Substitutions in a nanobody against an HPt domain-containing protein from Bacillota

Target, the HPt domain-containing protein: MGNFKSVFEAYGGDYDVTMSRFMGKETLYMKILGMMFQDENLKKLGTAIEENDLDAAFEAAHTLKGVAGNLGLTPFYDSVCRIVEPIRNREEREDYTQMYQEIQDEFSRVDELWKELSALGN

Starting nanobody, numbered sequentially: EVQLVESGGGLVQPGRSLTLSCAASGFTIGDLLSGWYRQAPGKQRELVAAILYTYPYYADSVKGRFTISRDNAKNSIYLQMNSLRPEDTALYYCAAVTNGPVIRTYWGQGTQVTVSS

Predicted structure:
């Protein structure tokens, strides 16, 4: 049983399903996951919500949802899913800021996962 | 019906370029981890490039020469292959992997790329 699997599953992901999607290649997985932290989609979502630009908000949220789902980041994925459908429908809502805060909190958990997984690569 | 259809292969001289195209139907390819694999005669199939949304990956052997891209309006992915070498000769396959609880890989039929003098 690899340390990668136990760390990933302690976070809340399904290792076997997720790694099957990445051909069992943890190095491929880590390269794609690392790009998520360099991408500005979370900041773009926050800015779009502040500016009430729901077109930009949807583009950012849709990307975050798809990336999180493919990477098996279930807790983060679930938080993003809560905001995606109202934004897809361009609903005017008072609670987008609260939903965004929840997404930021979950992204901090992914950052911790990233650091733990990266430490295993030494 | 789910389909992936590759095009753009051919015979080219070393140092030249080709663009491979892969059009998806029956599903949205931009939502899935997708990419290009190749298989040379007598070799195992290998991943050449992959893309998840805006996040590309390249095998070391093609970094700096190949670029993967996506066009959501055409539901397609592309592989721009520059500075082609004889060792790039292979059958190139487009593939996409489902993101549901049951993992399935959709494959195209392949398009031949031959690089020779």
């Amino acid at each position: 049983m690899g340390n990668f699997k136990s760390v990933f599953e302690a976070y809340g992901g399904d290792y076997d399903v997720t790694m099957s999607r990445f051909m069992g290649k943890e190095t491929l997985y880590m390269k794609i996951l690392g790009m998520m932290f360099q991408d500005e989609n979370l900041k773009k979502l926050g800015t779009a919500i502040e500016e009430n630009d729901l077109d930009a908000a949807f583009e950012a949220a849709h990307t975050l949802k798809g990336v999180a789902g493919n990477l098996g980041l279930t807790p983060f994925y679930d938080s993003v899913c809560r905001i995606v459908e109202p934004i897809r429908n361009r609903e005017e809502r008072e609670d987008y800021t609260q939903m965004y805060q929840e997404i930021q909190d979950e992204f901090s958990r992914v950052d911790e996962l990233w650091k733990e997984l990266s430490a295993l690569g030494n | 019906e789910v389909q992936l259809v590759e095009s753009g292969g051919g015979l080219v001289q070393p140092g030249r370029s080709l663009t491979l195209s892969c059009a998806a139907s029956g599903f949205t390819i931009g939502d899935l981890l997708s990419g290009w694999y190749r298989q040379a005669p007598g070799k195992q199939r290998e991943l050449v490039a992959a893309i998840l949304y805006t996040y590309p990956y390249y095998a070391d052997s093609v970094k700096g020469r190949f670029t993967i891209s996506r066009d959501n309006a055409k539901n397609s992915i592309y592989l721009q292959m520059n500075s082609l070498r004889p060792e790039d000769t292979a059958l190139y396959y487009c593939a996409a992997v489902t993101n549901g609880p049951v993992i399935r890989t959709y494959w195209g039929q392949g398009t031949q790329v031959t690089v020779s003098s």

All structures and binding effects described here were computed, not measured.

1. The first mutant combined Leu32Asn, Leu33Pro, Tyr53Phe and Tyr55Gln. Binder Leu32 had no lasting contact, Leu33 touched target Phe22, and Tyr53 lay on target Thr63, Gly66 and Val67. Tyr55 sat against target Ile32, Met35, Met36 and Val67 and hydrogen-bonded to target Asp39. Predicted binding was far weaker, with no reliable docking. Putting glutamine into a largely hydrophobic site plausibly contributed, though the four effects could not be separated.

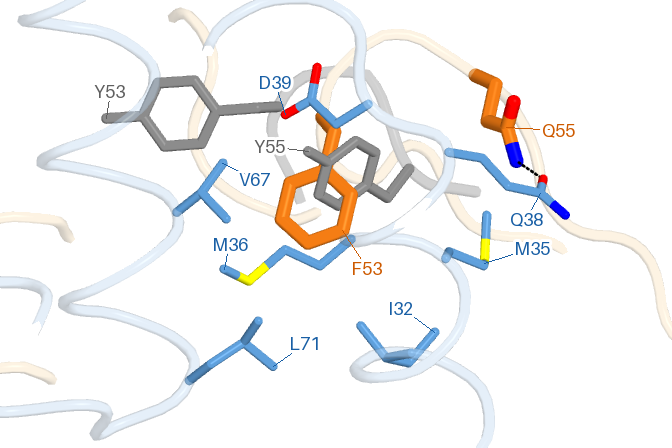
Tyr53Phe and Tyr55Gln near target Met35, Asp39 and Val67, with old side chains gray, new ones orange and target residues blue. The close-ups each come from a single predicted structure, whose polar contacts are dashed; the text counts only contacts that most of the models share.

2. Asp31His and Val97Tyr changed a CDR1 residue with a backbone hydrogen bond to target Asn70 and a CDR3 residue resting on target Arg21. The pair was predicted to destabilize the complex. Tyr97 reached target Met23 and bonded to the backbone of target Ser20 and Arg21, but His31 lost the Asn70 bond. That loss, along with packing lost elsewhere, may have outweighed the gains.

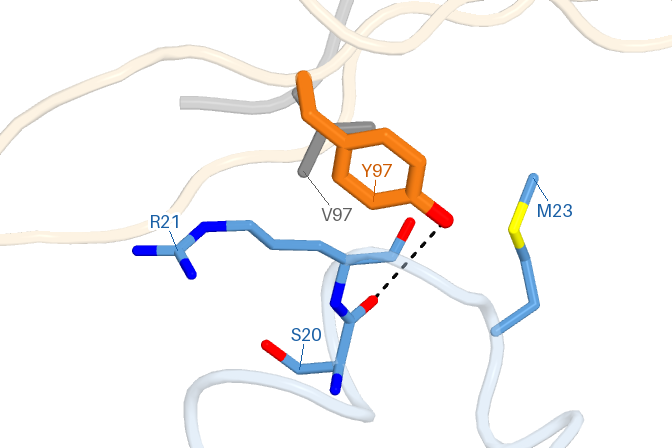
Val97Tyr with target Ser20, Arg21 and Met23.

3. Thr54His replaced a CDR2 threonine that only grazed target Asp39. By the model, this mutant was less likely to bind. His54 gained a hydrogen bond to Asp39, so the contacts did not explain the result.

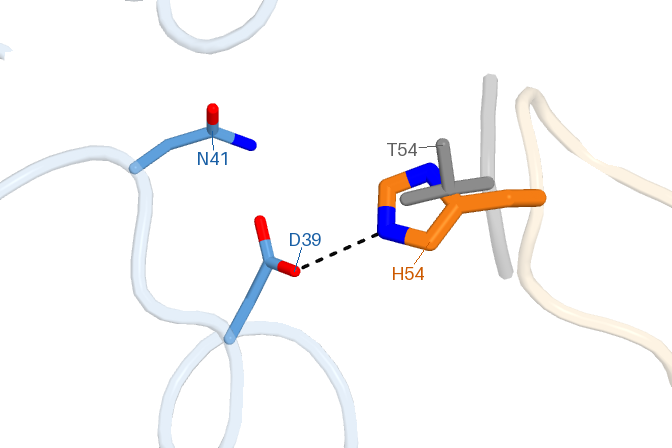
Thr54His with target Asp39 and Asn41.

4. Thr98Ala trimmed a CDR3 residue in marginal contact with target Arg21. Predicted binding was weaker. Ala98 made no consistent contact, and binder Ile103 came off target Val17, suggesting that threonine had helped position the loop.

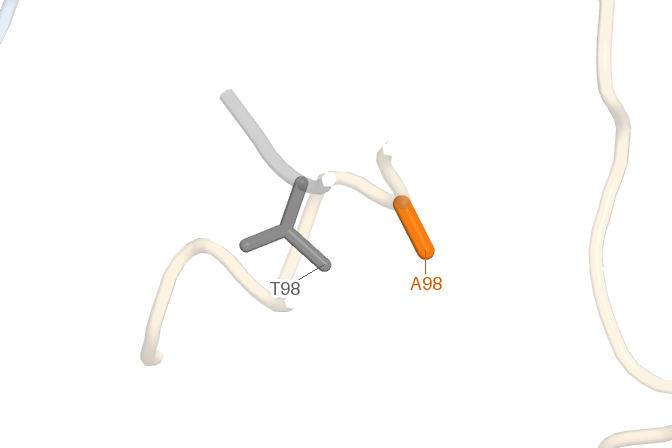
Thr98Ala, with the parent overlaid on the new pose and no target residue close enough to draw.

5. Leu33Tyr and Asn99Asp altered the leucine on target Phe22 and a CDR3 asparagine that brushed target Arg21 and Asn70. They were predicted to destabilize the complex severely. No dependable binding mode emerged. Tyrosine may have been too bulky beside Phe22, although the added charge could also have mattered.

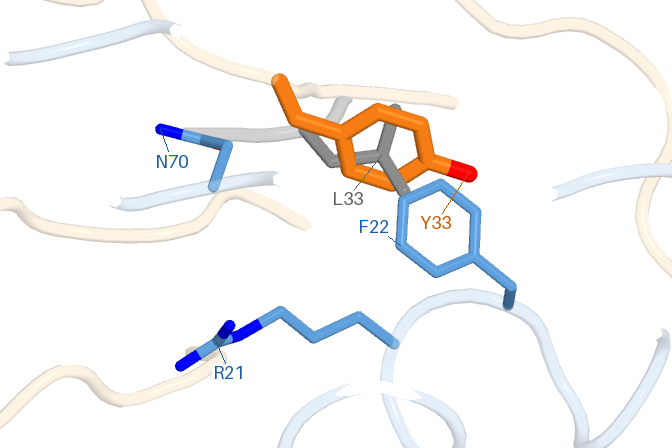
Leu33Tyr with target Arg21, Phe22 and Asn70.

6. Leu52Asp changed a CDR2 leucine lying against target Ile32 and Asn70. Predicted binding was much weaker, and the model could not place the nanobody with confidence. The likely cost was exchanging hydrophobic packing for a carboxylate, which is expensive to bury without a partner.

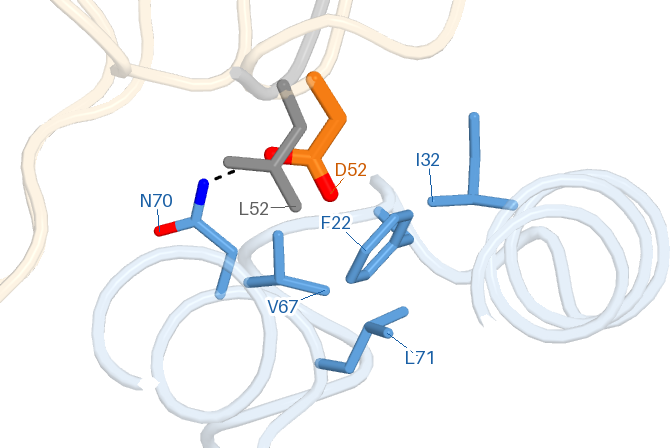
Leu52Asp among target Phe22, Ile32, Val67, Asn70 and Leu71.

7. Leu33Glu, Tyr53Lys, Thr54His and Tyr57Leu came together. On the target, the old residues respectively touched Phe22, the helical stretch around Gly66, Asp39 (faintly), and Leu28 and Lys31. The mutant was far less likely to bind, by the model, and had no trustworthy pose. Placing two charges on mostly nonpolar surfaces probably hurt, but no substitution could be singled out.

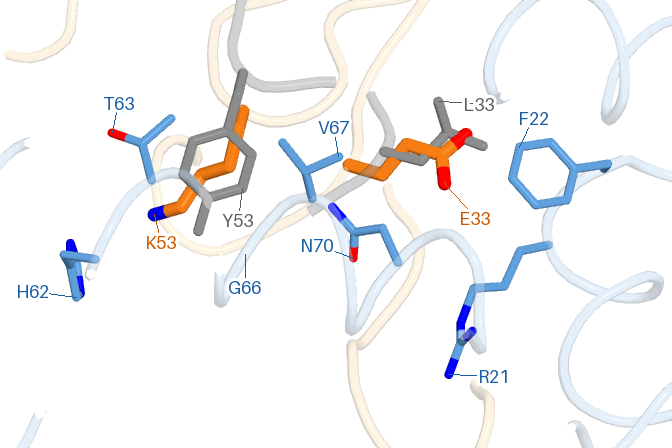
Tyr53Lys and Leu33Glu with target Phe22, Thr63, Gly66 and Val67.

8. Tyr53Phe removed the hydroxyl from the ring on target Thr63, Gly66 and Val67, while Val97Ile enlarged the residue on target Arg21. Predicted binding was essentially unchanged, and the parent sequence was kept. Phe53 held the same contacts, and Ile97 also reached target Met23. The ring at 53 apparently mattered more than its hydroxyl, perhaps because a helical glycine leaves room for a flat side chain.

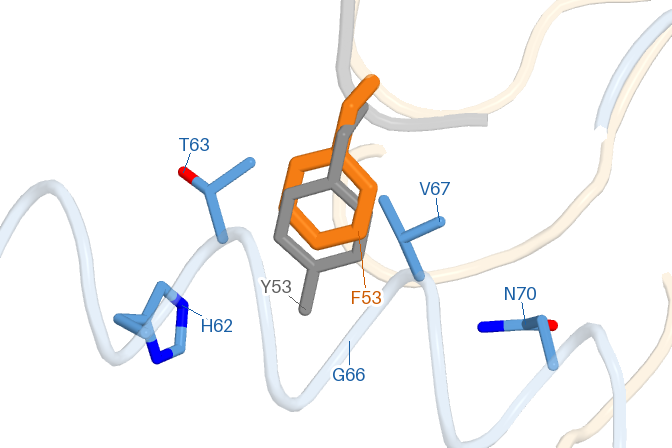
Tyr53Phe with target Thr63, Gly66 and Val67.

9. Tyr55Val shortened the residue spanning target Ile32, Met35, Met36, Asp39 and Val67. This was predicted to destabilize the complex greatly. Val55 retained only Met35, presumably being too short to cover the patch, and its side chain could not hydrogen-bond to Asp39.

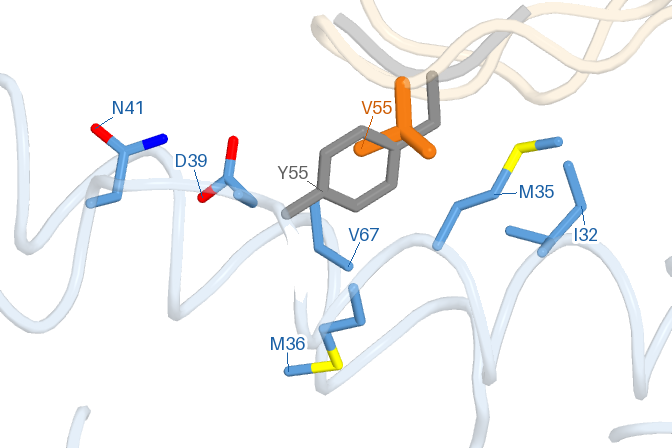
Tyr55Val with target Ile32, Met35, Met36, Asp39 and Val67.

10. Thr105Trp replaced a CDR3 threonine that had no persistent target contact. Predicted binding was stronger, and this mutant became the parent sequence. Trp105 lay against target Arg21 and Met23, and binder Gly100 gained a backbone hydrogen bond to Arg21. The broad indole probably suited those two long side chains, adding surface without sacrificing an existing contact.

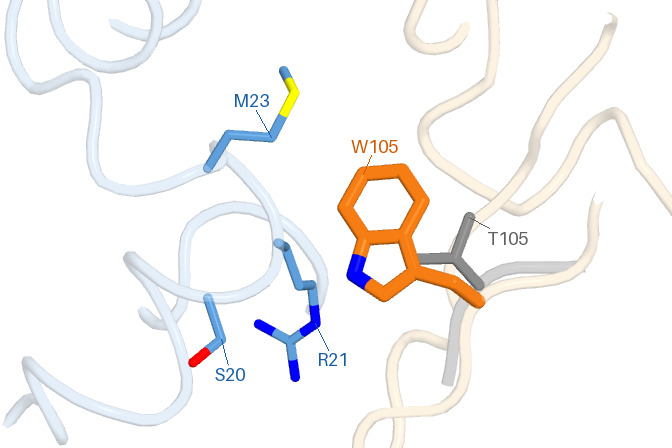
Thr105Trp with target Ser20, Arg21 and Met23.

11. The next mutant carried Leu33Trp, Tyr55Trp, Thr98Arg and Pro101Ile. In the parent sequence, Leu33 touched target Phe22, Tyr55 covered the patch around target Met35, Thr98 had a backbone hydrogen bond to target Arg21, and Pro101 skimmed target Val17. Predicted binding was far weaker. Trp33 added contacts and Trp55 kept most of the tyrosine's, but Arg98 and Ile101 had none that lasted, and binder Asp31 lost target Asn70. The larger rings may have displaced their neighbors, or CDR3 may have been disturbed.

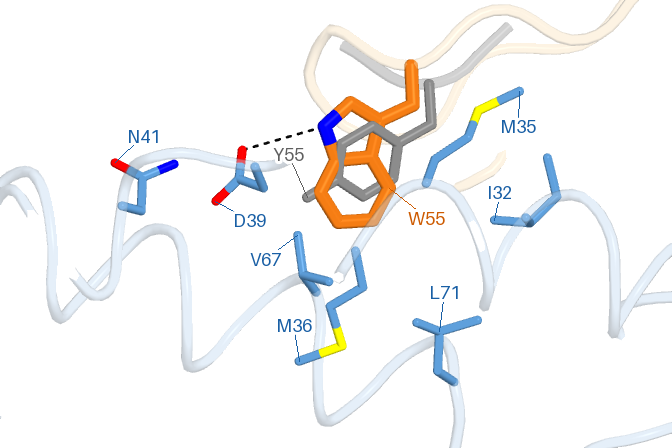
Tyr55Trp with target Met35, Met36, Asp39 and Val67.

12. Tyr57Pro and Asn99Asp replaced the ring on target Leu28 and Lys31 and a residue with a backbone hydrogen bond to target Arg21. The model rated this mutant less likely to bind. Pro57 touched more of the target helix, and binder Asp60 formed a salt bridge with Lys31. However, the Arg21 bond disappeared, as did the one between binder Asp31 and target Asn70, and those losses may have counted for more.

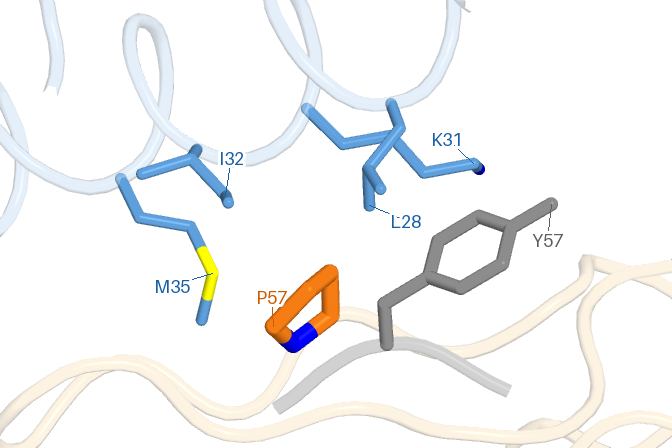
Tyr57Pro with target Leu28, Lys31, Ile32 and Met35.

13. Leu33Gly removed the side chain touching target Phe22. It was predicted to destabilize the complex sharply, leaving no credible docked structure. Glycine likely left a gap beside the aromatic ring and loosened CDR1.

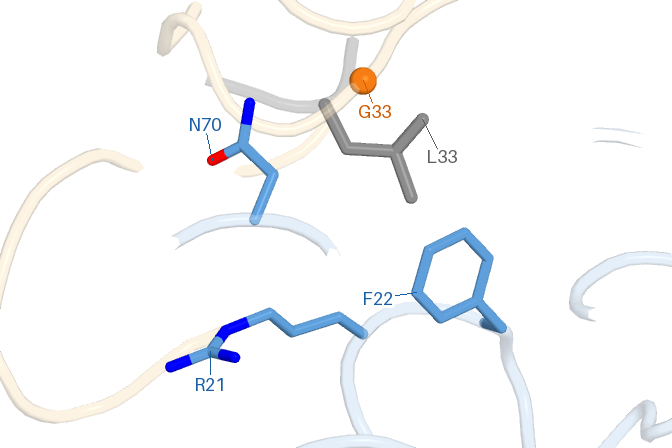
Leu33Gly with target Arg21, Phe22 and Asn70.

14. Gly100Ser added a side chain to the CDR3 glycine whose backbone bonded to target Arg21. Predicted binding was much weaker. That bond vanished, and binder Asp31, Tyr55 and Tyr57 lost target Asn70, Ile32 and Leu28, respectively. In this parent sequence, the loop may have needed a conformation that glycine adopts more easily.

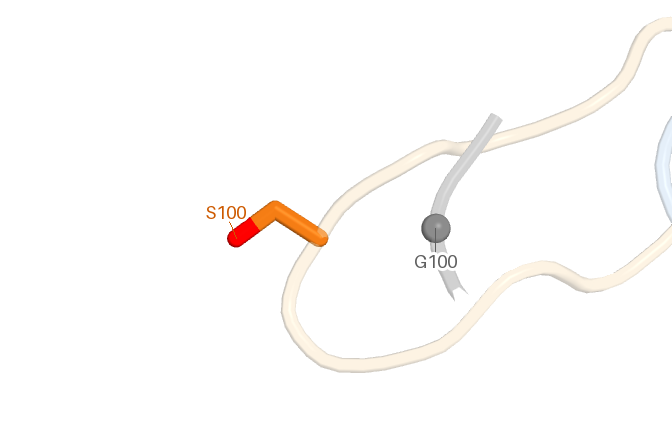
Gly100Ser, with the parent overlaid on the new pose and no target residue within drawing range.

15. Asp31Ser, Tyr55Ala, Val97Asp and Pro101Arg changed residues contacting, in order, target Asn70, the Met35 patch, Arg21 and, lightly, Val17. By the model, binding was far less likely. The nanobody docked differently, with Asp97 bonded to target Asn70 and Arg101 salt-bridged to target Glu85 but near target Arg88. Ala55 scarcely reached Met35. Given mutant 9, losing Tyr55 was probably a major cause.

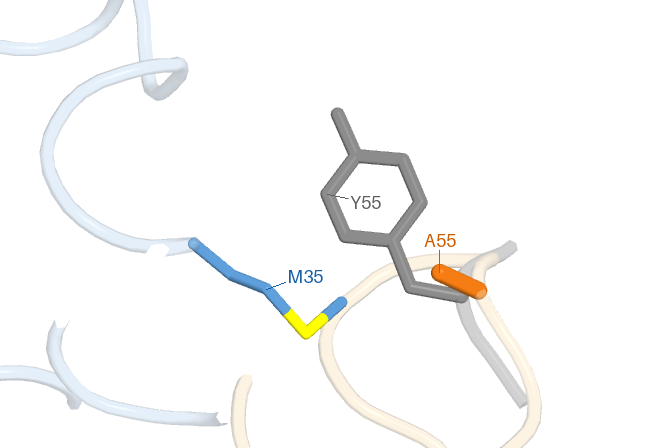
Tyr55Ala with target Met35, the parent overlaid on the new pose.

16. Leu33Val, Thr54His, Pro56Lys and Val97Pro were made together. Leu33 had rested on target Phe22 and Val97 on target Arg21, while Pro56 grazed target Ile32 and Met35 and Thr54 had no stable contact. The set was predicted to stabilize the complex and was carried into the parent sequence. The pose shifted: Val33 touched target Phe22 and Ile32, His54 bonded to target Asp39 and Asn41, Trp105 reached target Phe22, and framework Trp107 met target Met23. Lys56 and Pro97 made little or no contact. Since Thr54His alone had been unfavorable, any benefit from it presumably depended on the new context.

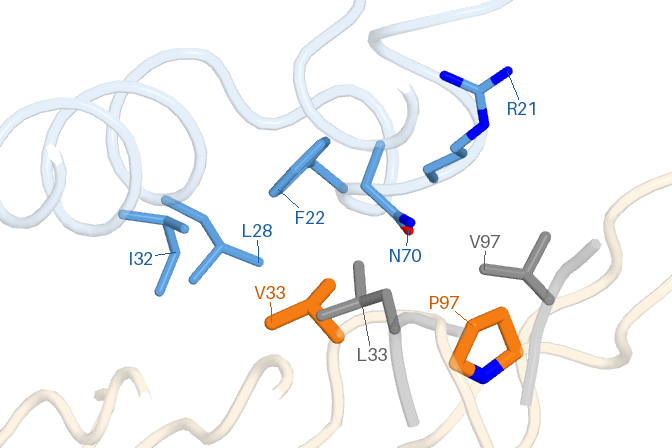
Leu33Val and Val97Pro with target Arg21, Phe22 and Ile32.

17. Leu32Ile and Val33Ile changed adjacent CDR1 residues, the first then lying on target Arg21 and the second on target Phe22 and Ile32. Predicted binding was stronger, and both joined the parent sequence. Binder Ile32 made only glancing contacts, whereas Ile33 pressed against target Arg21 and Phe22 and formed a backbone hydrogen bond to target Asn70. Binder Tyr53 and Tyr57 regained target Thr63 and Leu28, though His54 lost target Asn41. Isoleucine may have fitted position 33 better, but neither substitution was tested alone.

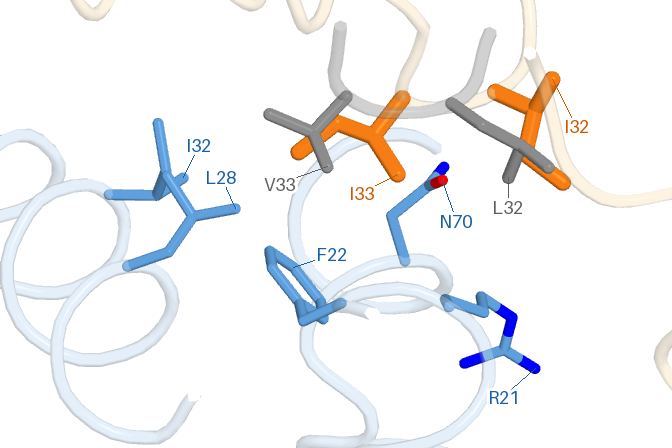
Val33Ile and Leu32Ile with target Arg21, Phe22 and Asn70.

18. Gly100Ser was tried in this parent sequence, where the glycine had no regular target contact. Predicted binding stayed about the same, and the substitution was not kept. Ser100 also stayed clear of the target. Unlike in mutant 14, there was no bond to target Arg21 to lose, which may explain the tolerance.

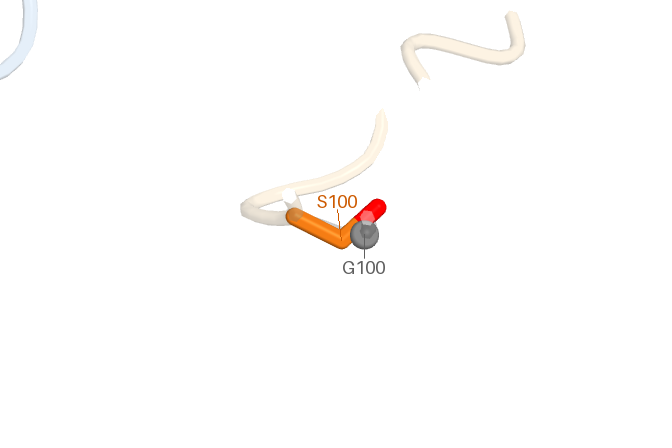
Gly100Ser, with no target residue near enough to show.

19. This mutant combined Asp31Gln, Ile32Tyr, Lys56Met and Ile103Ser. Binder Asp31 had its backbone bond to target Asn70, binder Ile32 and Lys56 made only faint contacts, and Ile103 lay on target Val17 and Ser20. The combination was predicted to destabilize the complex. Gln31 kept the backbone bond, Tyr32 and Met56 remained peripheral, and Ser103 traded packing for a hydrogen bond to Ser20. The lost hydrophobic contact was the likeliest cause, though it was not isolated.

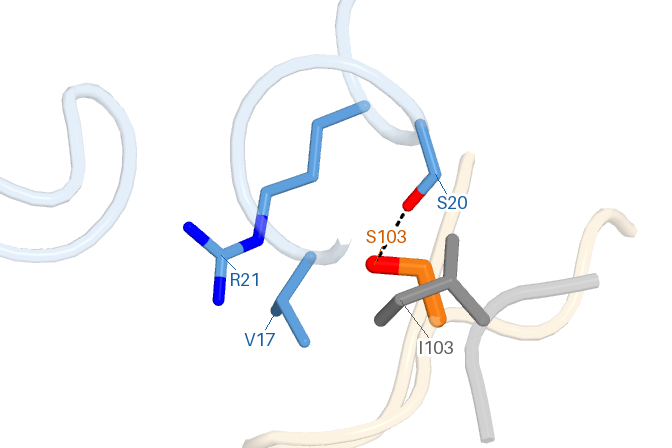
Ile103Ser with target Val17, Ser20 and Arg21.

The best design was mutant 17, with far stronger predicted binding than the starting nanobody and a confidently modelled interface. It carried Leu32Ile, Leu33Ile, Thr54His, Pro56Lys, Val97Pro and Thr105Trp.

Final sequence: EVQLVESGGGLVQPGRSLTLSCAASGFTIGDIISGWYRQAPGKQRELVAAILYHYKYYADSVKGRFTISRDNAKNSIYLQMNSLRPEDTALYYCAAPTNGPVIRWYWGQGTQVTVSS

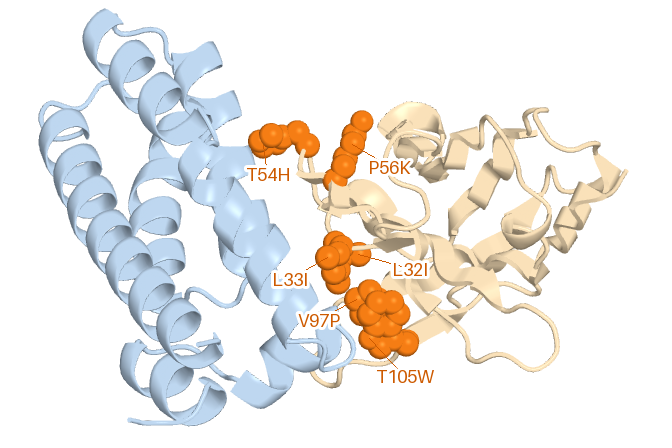
The final complex, with the target pale blue, the binder pale orange and side chains that differ from the start as orange spheres.

The predictions favored a largely hydrophobic CDR2 against the target's helices: leucine at 52, an aromatic ring at 53 over target Gly66, and tyrosine at 55 to cover target Met35, Met36 and Val67 while bonding to Asp39. Binder Tyr57 stayed on target Leu28 and Lys31. In CDR1, they favored a medium aliphatic residue at 33 against target Phe22, with backbone bonds from 31 and 33 to target Asn70. In CDR3, they favored isoleucine at 103 on target Val17 and tryptophan at 105 on target Arg21 and Met23.

They disfavored aspartate at binder position 52, small residues at 55, glycine at 33 and alanine at 98, and every mutant with a charged, aromatic or proline residue at 33 fared badly. Extra hydrogen bonds or salt bridges did not reliably strengthen predicted binding, and His54 and Ser100 were acceptable only in some sequence backgrounds.